Mutating a minibinder against a bacterial universal stress protein

The target is a bacterial universal stress protein: MLPVKRILVPTDFSEPAKAAFQTAVELARHFSSQLLLVHAVPPVPVPYEPMISPAPSFDITSYLQELINGSKQTLETYAREHVPPGVAATTSVSAGDPAFEILRLAQELEADLIVIATHGRGGWRRFLFGSVAEKVVREAECPVLVVHAPKSKGKDQAGQV

The starting binder is: MREKLEEFLAFAKRALEVLEENPGDFEYFLKAFEELRERFAELGINVSFKSPEDFSELSEEELEDEENRFVFHLRYFIKFVKRKLEEQ

Computed backbone of the complex, before any changes:
């Protein structure tokens, strides 16, 4: 078994992501690992032509700032509520393509394991990591544990910010 | 200004309801995407969304990813606009 000291756990707050988080917590308790909880805010619509962009009545810059700040608060609250005592955890939020951001953060934070969810066949709720796990497995420089969430037959299980 | 934000909110809530009930309906997704672009233009925002023609180059899995990202932002747009309408 690998020496597992720093476990990176991407989340979009969906039920599949919560299952991966729970697996990561169990591993962290067993190995006395630190959890690195990360959330990649997906690409947002922004004006491409900055010089000609009028002062918008819908302030897209304020939207982006509030989305990122809200995501930080949500992730910190999630960590406080669900990381058990005795498990060290940190939180990071970044904006960009989830696969690239997860891989970049794994290197920057020196993760030695990534635990990431997939919903598998039969998932029918919104889940941001649909194709992301495959890209992460292909390109990660550390081991990746893919967690298959139980099928959901309930109502909205999609991530919320 | 306020009227356009209220119209955006009505659109966003309607689109979110349909998309949540019909995952994978890419025809509707593309229509909602185009209406979002038009609504942003009415608010004076020039957004760099992919056009519907650009989506023809995407696989089904990539289209699902784009739809999921769109729904993610619709949820937050609704929350953001509601807060702006409630501010004095």
């Amino acid at each position: 078994m690998l020496p597992v000291k720093r476990i990176l756990v991407p989340t979009d707050f969906s039920e599949p992501a919560k299952a991966a988080f729970q697996t990561a917590v169990e591993l962290a308790r067993h190995f006395s690992s630190q959890l690195l909880l990360v959330h990649a805010v997906p690409p947002v619509p922004v004006p491409y032509e900055p010089m000609i962009s009028p002062a918008p009545s819908f302030d897209i810059t304020s939207y982006l700032q509030e989305l990122i700040n809200g995501s930080k608060q949500t992730l910190e609250t999630y960590a406080r509520e669900h990381v058990p005592p005795g498990v060290a955890a940190t939180t990071s939020v970044s904006a960009g393509d989830p696969a690239f951001e997860i891989l970049r953060l794994a290197q920057e934070l020196e993760a030695d394991l990534i635990v990431i969810a997939t919903h598998g066949r039969g998932g029918w709720r919104r889940f941001l990591f649909g194709s992301v796990a495959e890209k992460v497995v292909r390109e990660a420089e550390c081991p990746v544990l893919v967690v298959h969430a139980p099928k959901s037959k309930g109502k909205d299980q999609a991530g919320q910010v | 200004m306020r009227e356009k934000l209220e119209e955006f909110l009505a659109f966003a809530k309607r689109a979110l309801e349909v998309l949540e009930e019909n995952p994978g309906d890419f025809e509707y997704f593309l229509k909602a995407f185009e209406e979002l672009r038009e609504r942003f233009a009415e608010l004076g925002i020039n957004v760099s969304f992919k056009s519907p023609e650009d989506f023809s180059e995407l696989s089904e899995e990539e289209l699902e990813d784009e739809e999921n990202r769109f729904v993610f932002h619709l949820r937050y747009f609704i929350k953001f606009v509601k807060r702006k309408l409630e501010e004095q």

All structures and effects described here are computed, not measured, and may not reflect real binding.

F72Y, in binder helix 4, is predicted to favor binding. Phe72 rests against the target's Pro42 and Leu128. Tyrosine keeps both contacts, reaches target Leu67 and hydrogen bonds to target His39. Its hydroxyl probably adds a polar anchor without sacrificing the ring's packing. This mutant becomes the current lead.

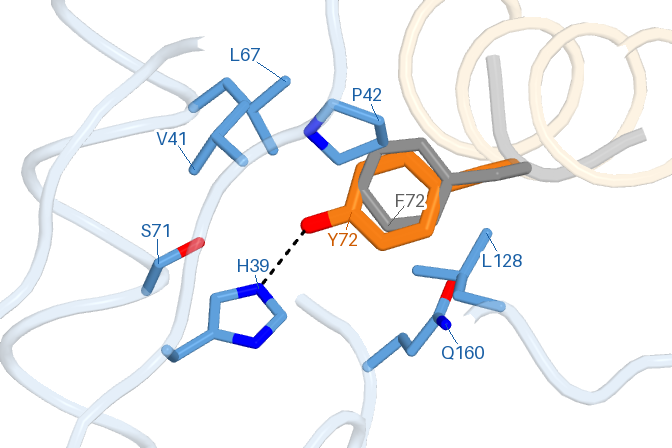
F72Y near target His39, Pro42, Leu67 and Leu128, with the old side chain gray, the new one orange and target residues blue. These views use one predicted model apiece and draw its polar contacts as dashes; the text follows the consensus of the predictions, so the two can differ.

The V71D mutant, also in helix 4, is predicted to perform on par with the current lead. Valine lies against target Arg126, and aspartate adds a salt bridge to it. However, binder Leu19, Glu67 and Asn68 lose their polar contacts with that arginine, so the changes may cancel. Val71 stays.

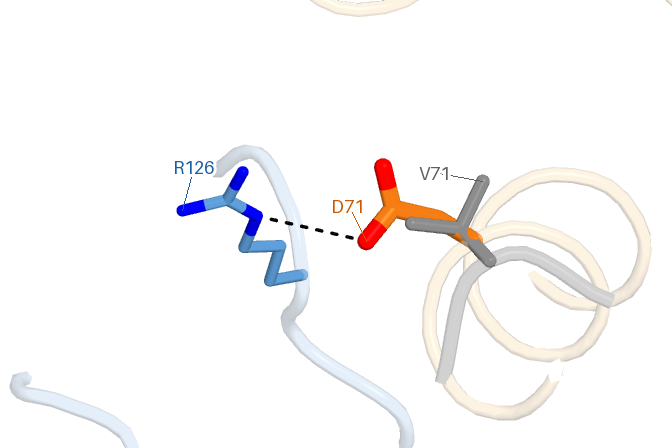
V71D beside target Arg126.

Together, F80Q and K84Q in helix 4 are expected to leave a far weaker binder. Phe80 nestles among target Phe58, Ser62, Tyr63 and Glu66, while Lys84 pairs with that glutamate. The mutant cannot be placed reliably on the target. Losing the ring, the charge or both could be responsible, and neither mutation is kept.

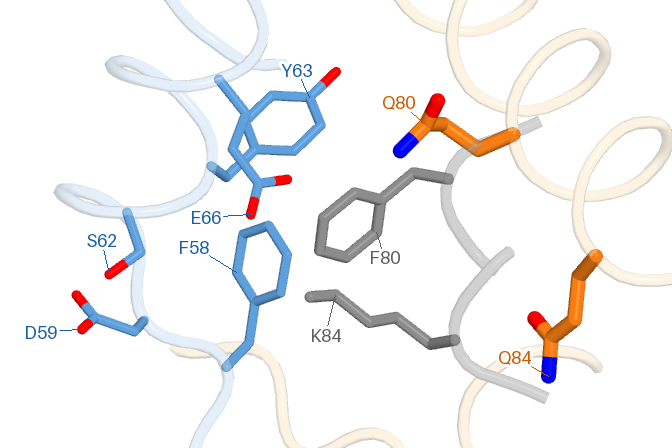
F80Q and K84Q near target Phe58, Ser62, Tyr63 and Glu66.

When you put P23R and R83E into the binder, predicted affinity falls. Loop residue 23 trades packing against target Arg125 for a glancing touch on Trp124. In helix 4, Glu83 replaces a salt bridge to target Glu66 with a meeting of like charges. Repulsion is a plausible cause, but the binder also shifts and the mutations' effects cannot be separated. Both are dropped.

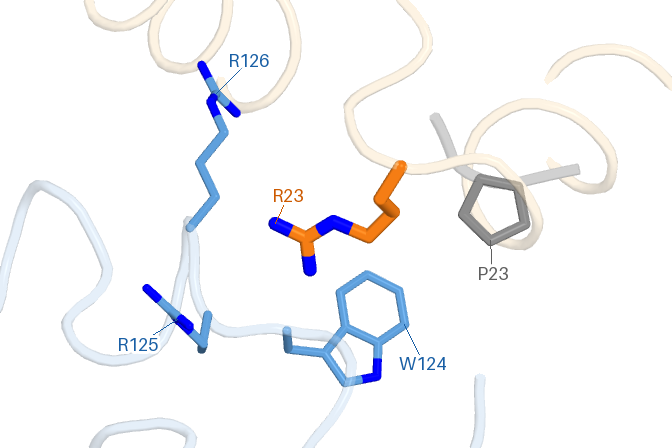
P23R near target Trp124, Arg125 and Arg126.

F77E, in helix 4, is flagged for a large predicted loss of affinity. Phe77 sits against target Phe58 and Tyr63, whereas the mutant has no trustworthy bound arrangement. Burying a carboxylate among these rings would probably strip away its water with little in return. Phe77 stays.

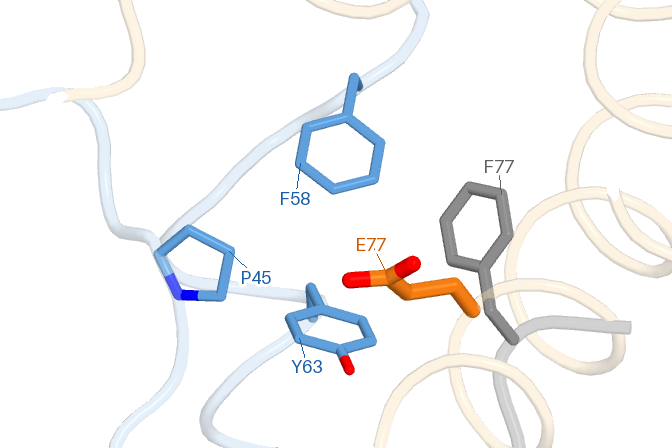
F77E near target Pro45, Phe58 and Tyr63.

With F77L and K84E made in helix 4, binding is expected to be compromised. Leucine still reaches target Phe58 and Tyr63, but residue 84 loses its salt bridge to target Glu66, and binder His73 loses a hydrogen bond to the backbone of target Pro43. The smaller side chain and the reversed charge could each contribute. The current lead stands.

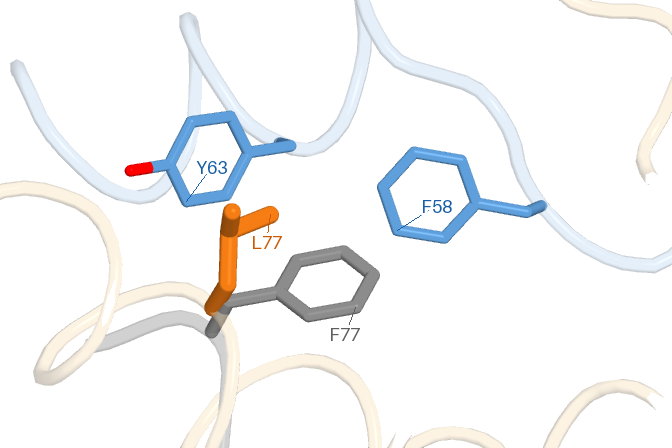
F77L beside target Phe58 and Tyr63.

N68D and R83K, both in helix 4, together favor binding in the prediction. Asp68 stays against target Arg126 but gives up asparagine's hydrogen bonds to it and to the Phe127 backbone. Lys83 preserves the salt bridge to target Glu66. A negative charge may suit the loop bearing target Arg125 and Arg126, though the contacts do not explain the gain. Both mutations enter the current lead.

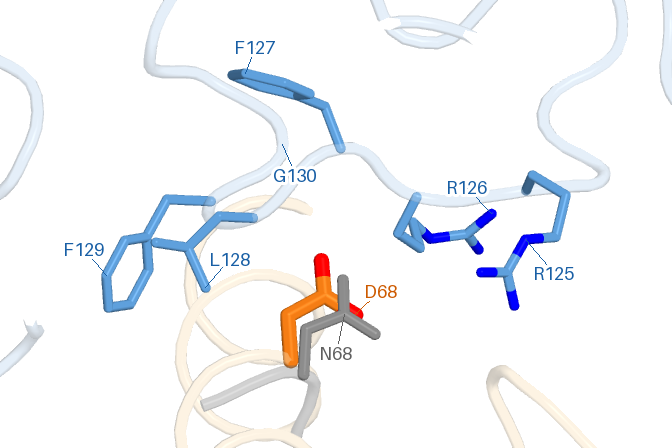
N68D near target Arg125, Arg126 and Phe127.

The L43N mutant, in helix 2, is predicted to perform far worse than the current lead. Leu43 presses against target Ser57 and Phe58 and forms a backbone-to-backbone hydrogen bond with the serine. Asparagine only grazes Ser57. Leucine's nonpolar packing probably holds the backbones together, and it is retained.

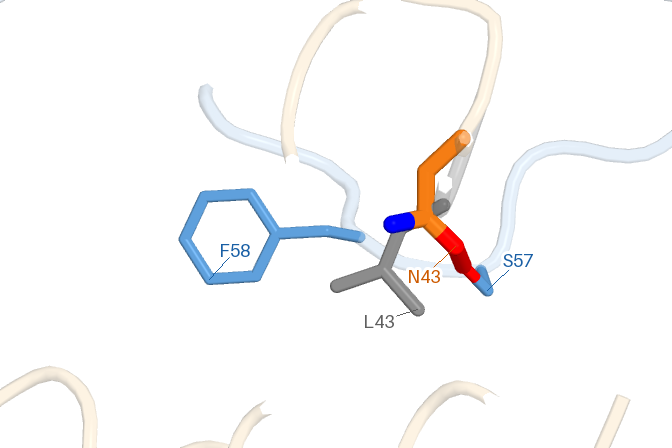
L43N beside target Ser57 and Phe58.

L43K is computed to leave a much weaker binder. Lysine loses the same packing and backbone bond, merely brushing target Pro54, and binder Val81 parts from target Phe58. With both an amide and a long charged chain faring poorly, this site appears to need a hydrophobic residue. Leu43 stays.

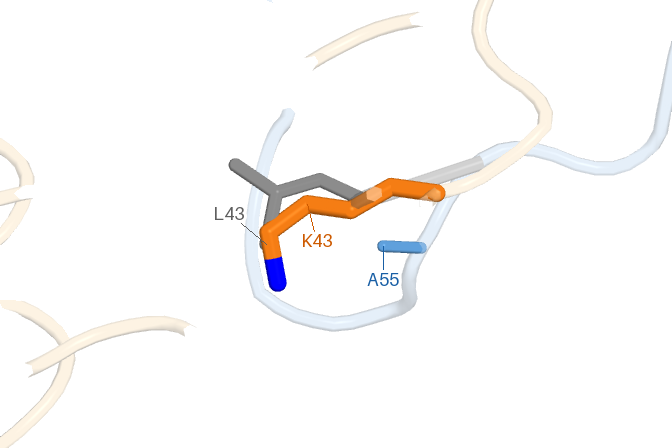
L43K near target Ala55, with the old binder laid onto the new pose.

When you put G44A into the loop after helix 2, modelled affinity falls. Glycine lightly touches target Ser53 and Pro56, and alanine only Pro56. Binder Val47 also loses contact with target Val46. The direct contacts explain little, so perhaps the loop needs glycine's backbone freedom. The mutation is dropped.

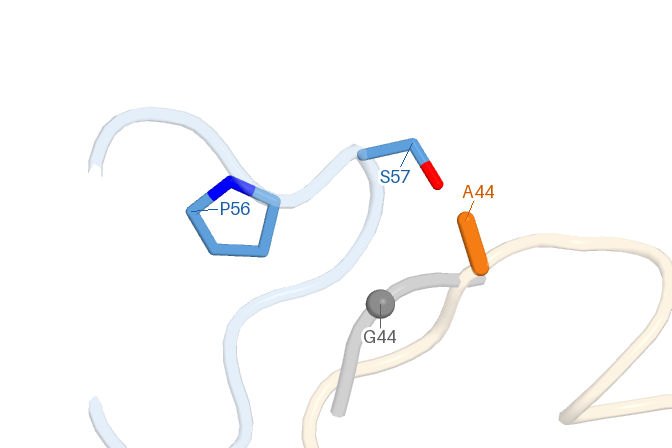
G44A near target Pro56 and Ser57.

I45V, in the same loop, is flagged for a predicted gain in affinity. Valine keeps isoleucine's contacts with target Phe58 and Ile60, while binder Leu43 gains a backbone hydrogen bond to Phe58. A side chain shorter by one carbon may let the backbones settle closer. The current lead takes on this mutation.

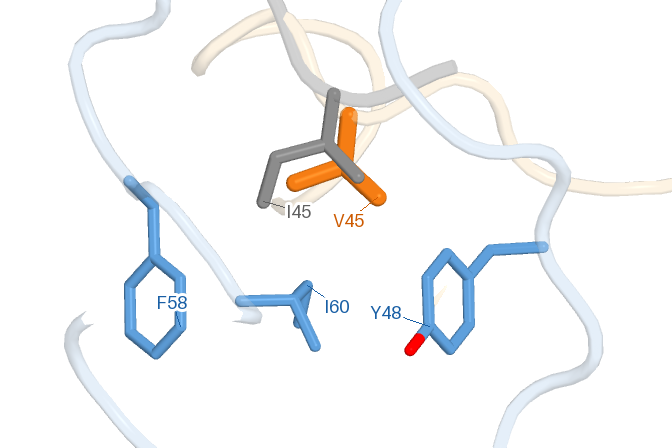
I45V near target Tyr48, Phe58 and Ile60.

If F80Y is made in helix 4, predicted binding is essentially untouched. The ring keeps its place among target Phe58, Ser62, Tyr63 and Glu66 and adds a hydrogen bond to Ser62. That bond may only replace one with water. Phe80 is retained.

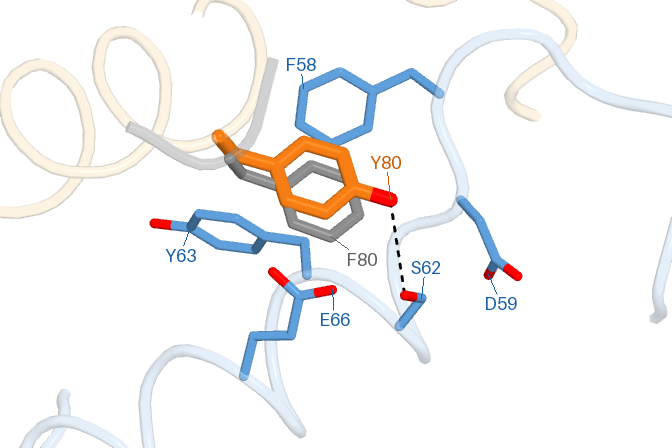
F80Y near target Phe58, Ser62, Tyr63 and Glu66.

E64A, in helix 4, has a neutral influence on computed binding. Glu64 only skims target Gly123 and Arg125, and alanine finds no lasting partner, so there is probably little to lose. The current lead is unchanged.

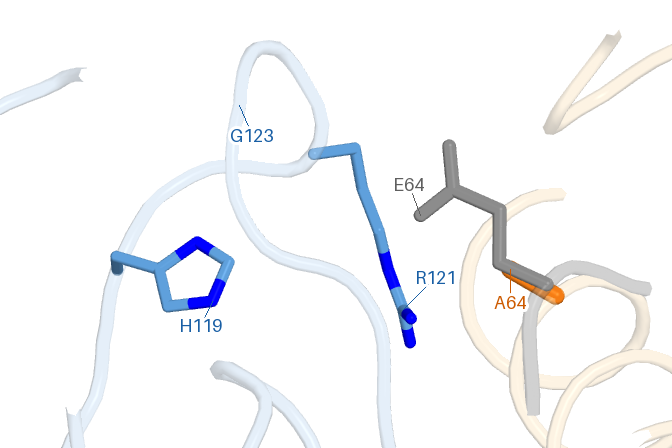
E64A near target His119, Arg121 and Gly123.

The Y76H mutant, in helix 4, is predicted to perform far worse than the current lead. Both rings contact target Tyr63 and Leu67, so the local partners do not explain the drop. Elsewhere, contacts rearrange: some form, but binder Phe8 leaves target Phe58, and binder Leu36 and Arg37 leave target Val46. The smaller, more polar ring may seat the binder differently. Tyr76 stays.

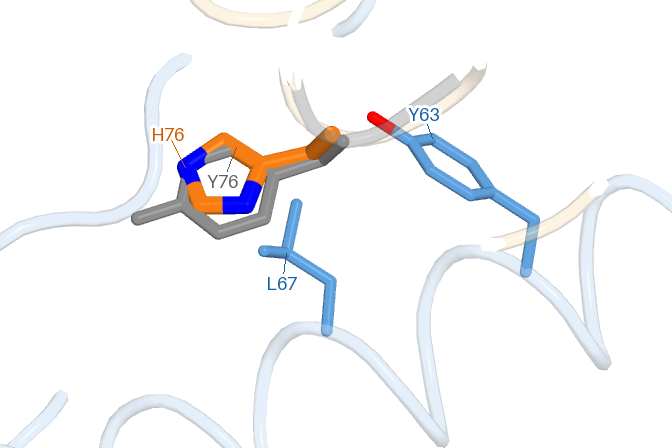
Y76H beside target Tyr63 and Leu67.

V47A in the loop and F77L in helix 4 are expected to leave a far weaker binder. Val47 packs against target Val46, which alanine scarcely reaches. Leu77 still meets target Phe58 and Tyr63, but binder Phe33 and Leu36 lose target Val46 too. Shrinking both side chains probably loosens the hydrophobic interface. Neither is tested alone, so the blame cannot be divided, and neither is kept.

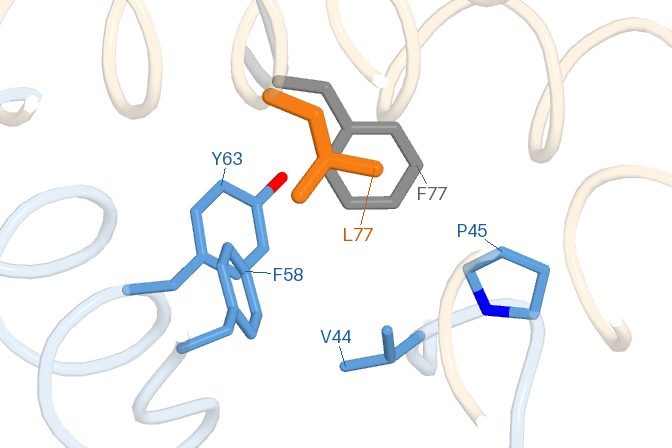
F77L near target Val44, Pro45, Phe58 and Tyr63.

The best design carries I45V, N68D, F72Y and R83K, and is predicted to bind far better than the start, with a confidently modelled interface: MREKLEEFLAFAKRALEVLEENPGDFEYFLKAFEELRERFAELGVNVSFKSPEDFSELSEEELEDEEDRFVYHLRYFIKFVKKKLEEQ

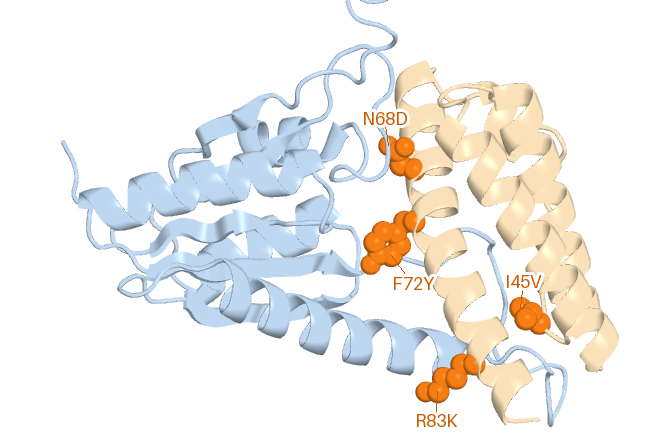
The final complex, with the target pale blue, the binder pale orange and side chains that differ from the start as orange spheres.

The predictions favor a binder that covers target Phe58, Ile60, Tyr63 and Leu67 with nonpolar surface: leucine at binder position 43, valine at 45, and large aromatic rings at 76, 77 and 80, the last accepting phenylalanine or tyrosine. They also favor keeping binder Gly44 in the loop, binder Val47 against target Val46, and a tyrosine at 72 to hydrogen bond with target His39.

Around this core, the favored charges are complementary, with positive binder residues at 83 and 84 near target Glu66, and binder Asp68, which pairs with target Arg125 in the final model. The predictions argue against polar or charged replacements in the hydrophobic patch and against acids facing target Glu66. An added salt bridge or hydrogen bond does not by itself ensure a predicted gain.